# Tuning a helical minibinder against a plasmid stabilization protein

The starting design is a 94-residue minibinder that lays its helices 1 and 4 against a plasmid stabilization protein from Bacteroidota. Every structure and effect described here comes from computation, not measurement.

Target: MQIEVYSSFVRDSKKLPATIKVDIAEAISLMQTAKTFSDIPRVKAMQGGKKAKNAYRMRIADYRICFFFRNENIELVRVLPRKEVYKVFP

Starting design: DEVEEFLKSLAEALFSELRRRGSSPEVRAKIAKLEREAEKIYEKVKSGGEVSEEDFEEAFESASDEVGDEIDEFLYFALFNIIRFFIRALRKQQ

On binder helix 1, E2 hydrogen-bonds to target S7, while V3, F6, L10 and L14 cover a largely hydrophobic surface stretching from target V5 to A25. On binder helix 4, F77, A78 and N81 meet a more polar edge around target E26, S29 and T33. The binder's I82 and F85 turn back toward the hydrophobic surface, and both touch target I28.

Each design mutates the best binder so far, called the parent. All mutations are in the binder, and target residues are identified as such.

## The center of helix 1

For the L10W design, we'd expect binding to be far weaker than the parent's. L10 nestles against target K21, I24 and A25, whereas the tryptophan version has no reliable placement on the target. The indole ring is probably too large for this space.

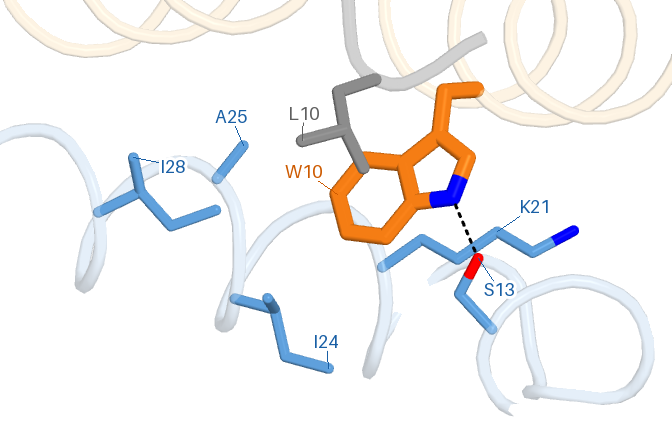
L10W beside target K21, I24 and A25, with the old side chain in gray, the new one in orange and target residues in blue. These views use one predicted model apiece and draw its polar contacts as dashes; a bond that most other predictions lack is treated as absent in the text.

Built from the same parent, L10A/E17V is predicted to be a much weaker binder. Alanine removes most of the side chain that meets target I24 and A25, while valine replaces a glutamate that only grazes target V22. No convincing complex forms. A cavity at position 10 is a plausible cause, though the mutations are not tested separately.

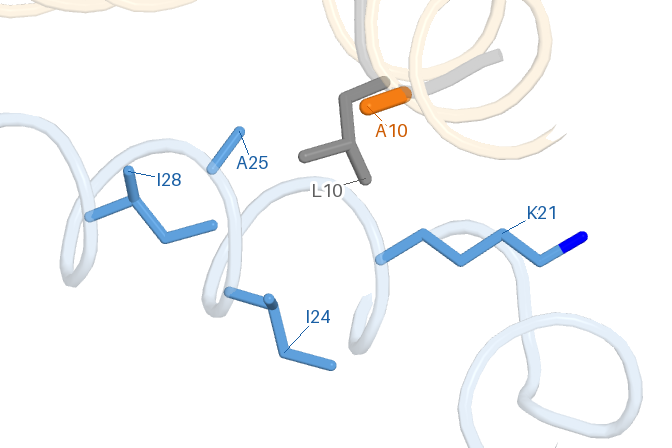
L10A beside target K21, I24, A25 and I28.

## The hydrophobic end of helix 4

Honestly, A13E/I82H/F85L looks like a large step backward in the prediction. In the parent, I82 rests on target A25 and I28, F85 spans target I3, V5, I28 and Q32, and A13 on helix 1 skims target A18, K21 and V22. A polar histidine and a smaller leucine could both loosen the hydrophobic packing, but the mutant's position is too uncertain to single out a cause.

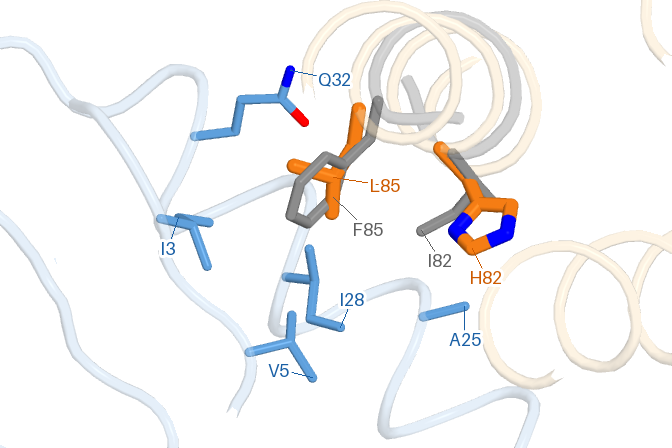
F85L and I82H with target I3, V5, A25, I28 and Q32.

With L75I/F85P, we'd expect far weaker binding than the parent's. L75 only brushes target V22 and E26. Proline at 85 removes the ring lying over target I3 and V5, and it also lacks the backbone NH that a helix uses for hydrogen bonding. Either effect might help explain why no dependable binding mode emerges.

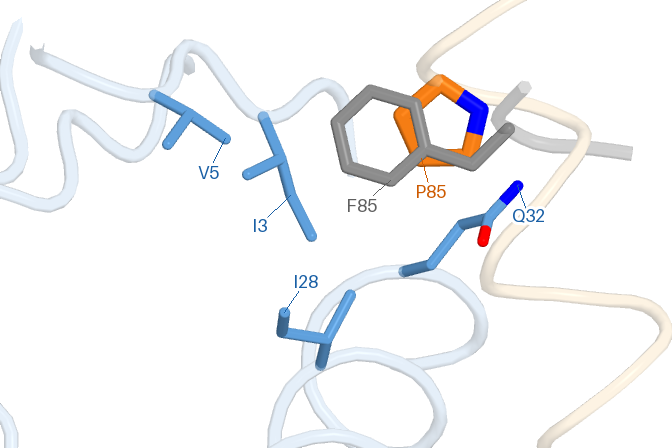
F85P with target I3, V5, I28 and Q32.

## Along helix 1 and across to helix 4

The E2Q/L14F/L75F design is modelled as a much weaker binder than its parent. Glutamine removes the charge from the hydrogen-bond partner of target S7, and phenylalanines replace leucines near target A25 (position 14) and V22 and E26 (position 75). The rings may crowd the target helix, but there is no trustworthy complex to check.

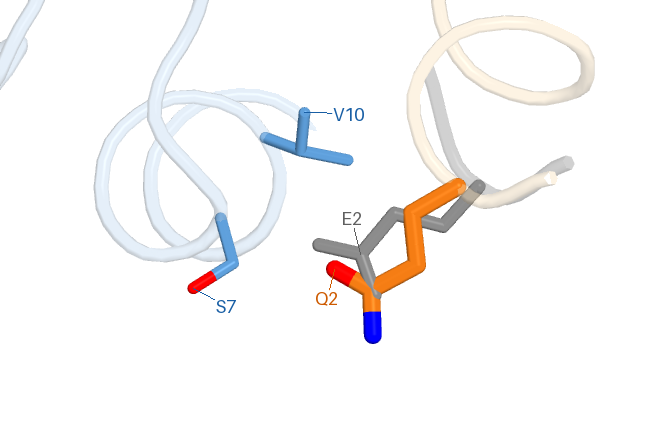
E2Q beside target S7 and V10.

In the prediction, V3I/F6Q looks like a major setback. V3 touches target V5, and F6 sits amid target V5, F9, V10, S13 and I28. The mutant cannot be placed with any certainty. Burying a polar amide among hydrocarbon side chains is usually costly, although the larger residue at position 3 may contribute too.

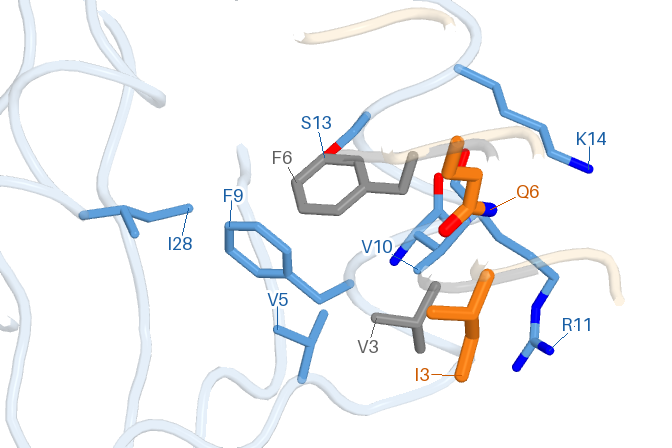
F6Q and V3I, laid onto the parent's pose, with target V5, F9, V10, S13 and I28.

For V3A/L10S/A78E, expected binding falls far below the parent's. The helix 1 mutations shrink side chains that cover target V5 and I24, and A78E puts an acid where alanine meets target E26. Lost packing and charge repulsion are both reasonable guesses, since the new contacts are unresolved.

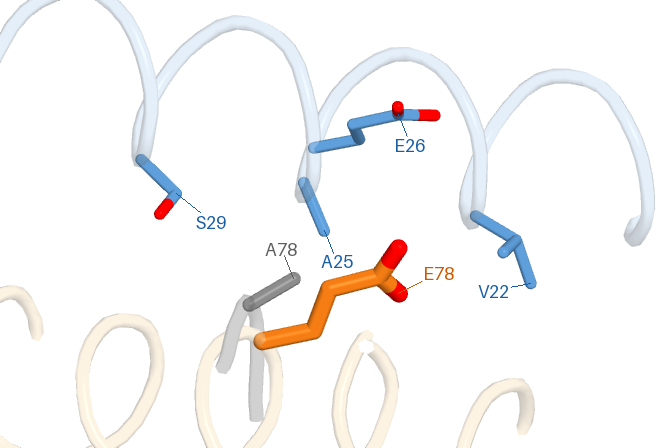
A78E with target V22, A25, E26 and S29.

Made from the parent, E17P is computed to be by far the weaker binder. E17 makes only glancing contact with target V22, yet the mutant has no well-defined place on the target. This suggests a backbone problem, with proline distorting the helix that presents F6, L10 and L14.

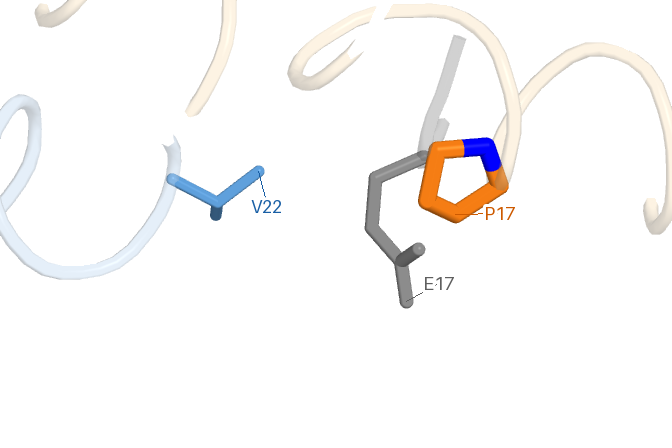
E17P near target V22.

The L10Y/L75H mutant looks like a steep drop in predicted binding. Tyrosine brings a bulky ring to the spot against target K21, I24 and A25, and histidine makes position 75, near target V22 and E26, more polar. Again the complex is uncertain. Every substitution tried at position 10 is consistent with a space suited to leucine, though only L10W tests it alone. The starting design is still the parent.

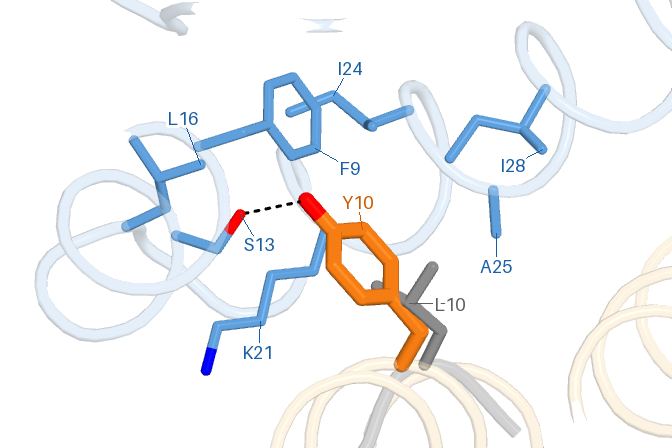
L10Y among target F9, S13, L16, K21, I24, A25 and I28.

## The margins and the polar edge

For L18M, we'd expect binding to be stronger than the parent's. Neither leucine nor methionine at this helix 1 position keeps in contact with the target. The differences appear on helix 4: F77 gains target S29, A78 shifts from target E26 to A25, and N81 loses its hydrogen bond to target S29. Methionine may alter how the binder's helices settle together, but the contacts give no direct explanation. This design becomes the parent.

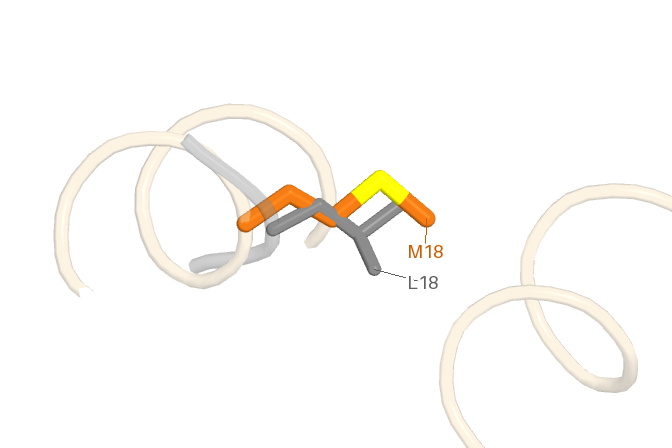
L18M, with no target residue close enough to draw.

Built on that parent, E2P/F77M/A78I is predicted to be the weaker binder. P2 gives up the hydrogen bond to target S7, and M77 merely grazes target S29, where phenylalanine also covers target L30 and T33. I78 reaches target E26 as well as A25, while F85 loses target I28. New contacts elsewhere, including hydrogen bonds from S9 to target K21 and from N81 to target S29, apparently do not compensate.

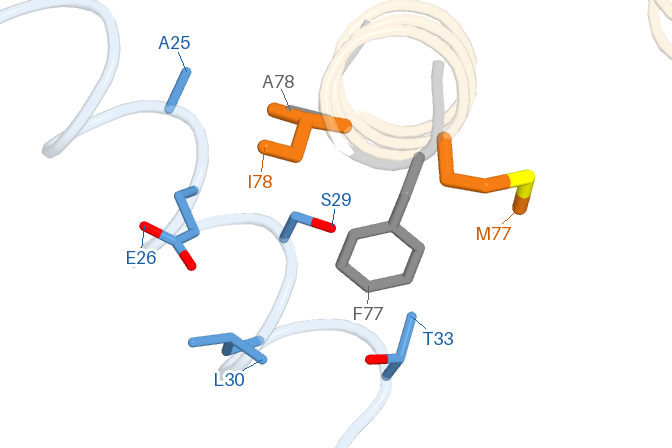
A78I and F77M with target A25, E26, S29, L30 and T33.

Honestly, F74M/L90V looks like an improvement in the prediction. On helix 4, F74 only skims target V22 and E26, whereas M74 settles against E26, perhaps because a flexible chain can follow the glutamate's methylene groups. Position 90 has no lasting target contact before or after, but an indirect contribution remains possible. Both mutations are carried forward.

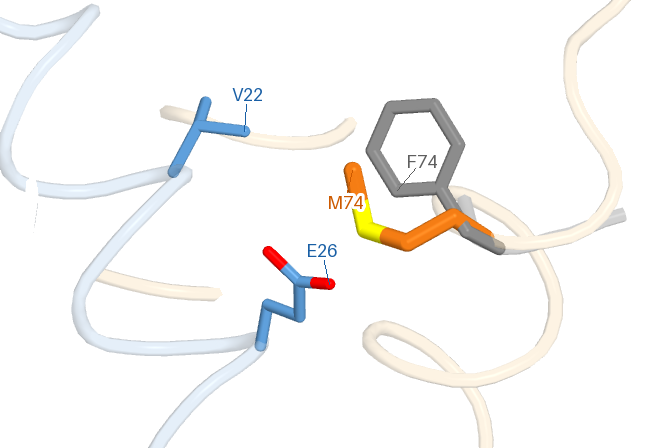
F74M beside target V22 and E26.

## The early turns of helix 1

With S9E, we'd expect binding on par with the parent's. S9 has no consistent target contact in this parent, and glutamate only just reaches target K14 and K21. Opposite charges that meet loosely in water often gain little, which may be the case here. The parent stays.

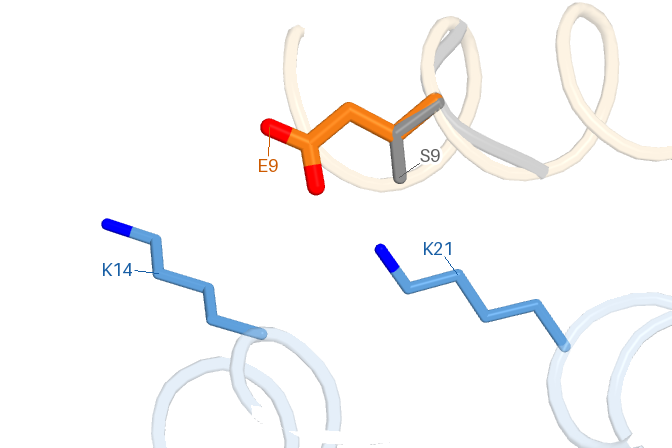
S9E near target K14 and K21.

The F6L/S64G/F77A design is modelled as neither stronger nor weaker than the parent. L6 keeps target F9, V10 and S13 but lets go of V5 and I28, A77 scarcely reaches target S29, and position 64 on helix 3 stays out of contact. A78 loses its hold on target A25 and S29, while S9 and N81 gain hydrogen bonds to target K21 and S29, respectively. Gains and losses may cancel, and the design is not kept.

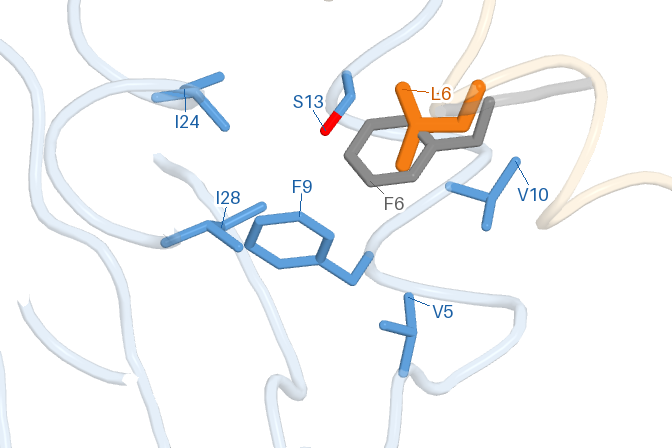
F6L with target V5, F9, V10, S13, I24 and I28.

The F6L/S16K/R28K mutant looks like a step forward in predicted binding. L6 again covers target F9, V10 and S13, K16 newly brushes target A18, and position 28 on helix 2 remains off the interface. S9 gains a hydrogen bond to target K21 and A13 now rests on target A18, so the smaller residue at 6 may let helix 1 seat differently. F6L is never tested alone, so the credit stays shared. All three mutations pass into the parent.

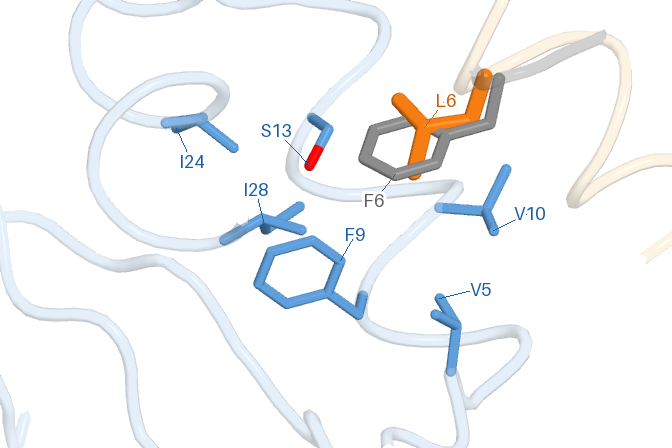
F6L amid target V5, F9, V10, S13, I24 and I28.

## Contacts with the target's serines

For N81S, we'd expect weaker binding than the parent's. Serine still touches target S29, but A78 loses its backbone hydrogen bond to that residue, F77 loses target L30, and L6 loses target S13. N81 makes no hydrogen bond to the target in this parent, so its size may be what helps hold helix 4 in position. Asparagine stays.

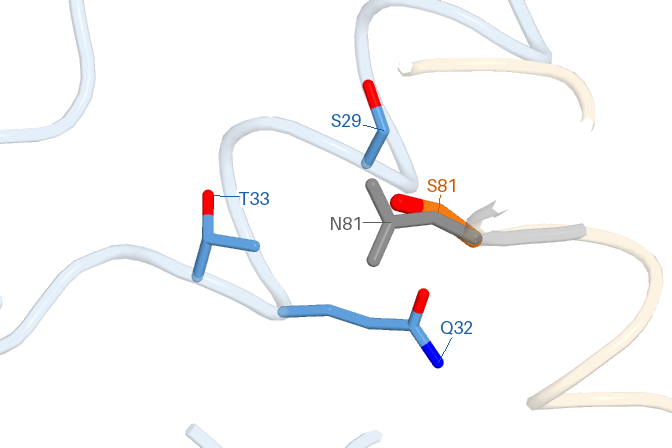
N81S beside target S29, Q32 and T33.

Built from the same parent, E2V is predicted to be a far weaker binder. Valine keeps touching target S7 and V10 and adds V5, but its side chain cannot hydrogen-bond to S7. Meanwhile V3 loses target V5, and L6 trades target S13 for V5. The extra hydrophobic contact seems a poor substitute for a polar anchor, and the mutation is dropped.

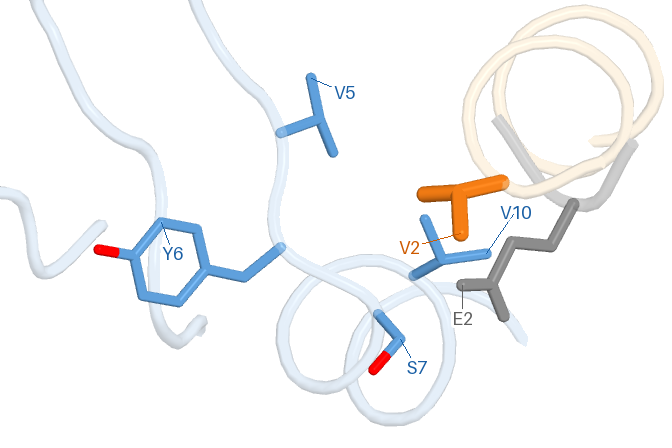
E2V with target V5, Y6, S7 and V10.

## The whole interface

The best design overall is F6L/S16K/L18M/R28K/F74M/L90V. It is predicted to bind far better than the starting design, with a confidently modelled interface.

Final design: DEVEELLKSLAEALFKEMRRRGSSPEVKAKIAKLEREAEKIYEKVKSGGEVSEEDFEEAFESASDEVGDEIDEMLYFALFNIIRFFIRAVRKQQ

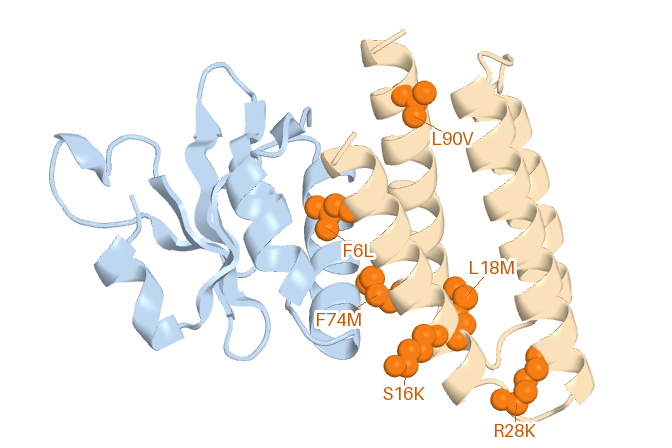
The final complex, with the target in pale blue, the binder in pale orange and side chains that differ from the start as orange spheres.

The predictions favor a binder with a closely fitted hydrophobic center: leucine at 10 against target I24 and A25, leucine or phenylalanine at 6 against target F9 and V10, and I82 and F85 around target I28. The evidence for 6, 82 and 85 comes from combined mutations. Around that center, they favor glutamate at 2 to hydrogen-bond with target S7 and asparagine over serine at 81 beside target S29. Methionine is favored at 18, off the interface, and also at 74 against target E26 when accompanied by L90V.

They argue against proline in the contacting helices, much larger or smaller residues at 10, polar groups in the hydrophobic center, and exchanging the hydrogen bond at position 2 for more packing.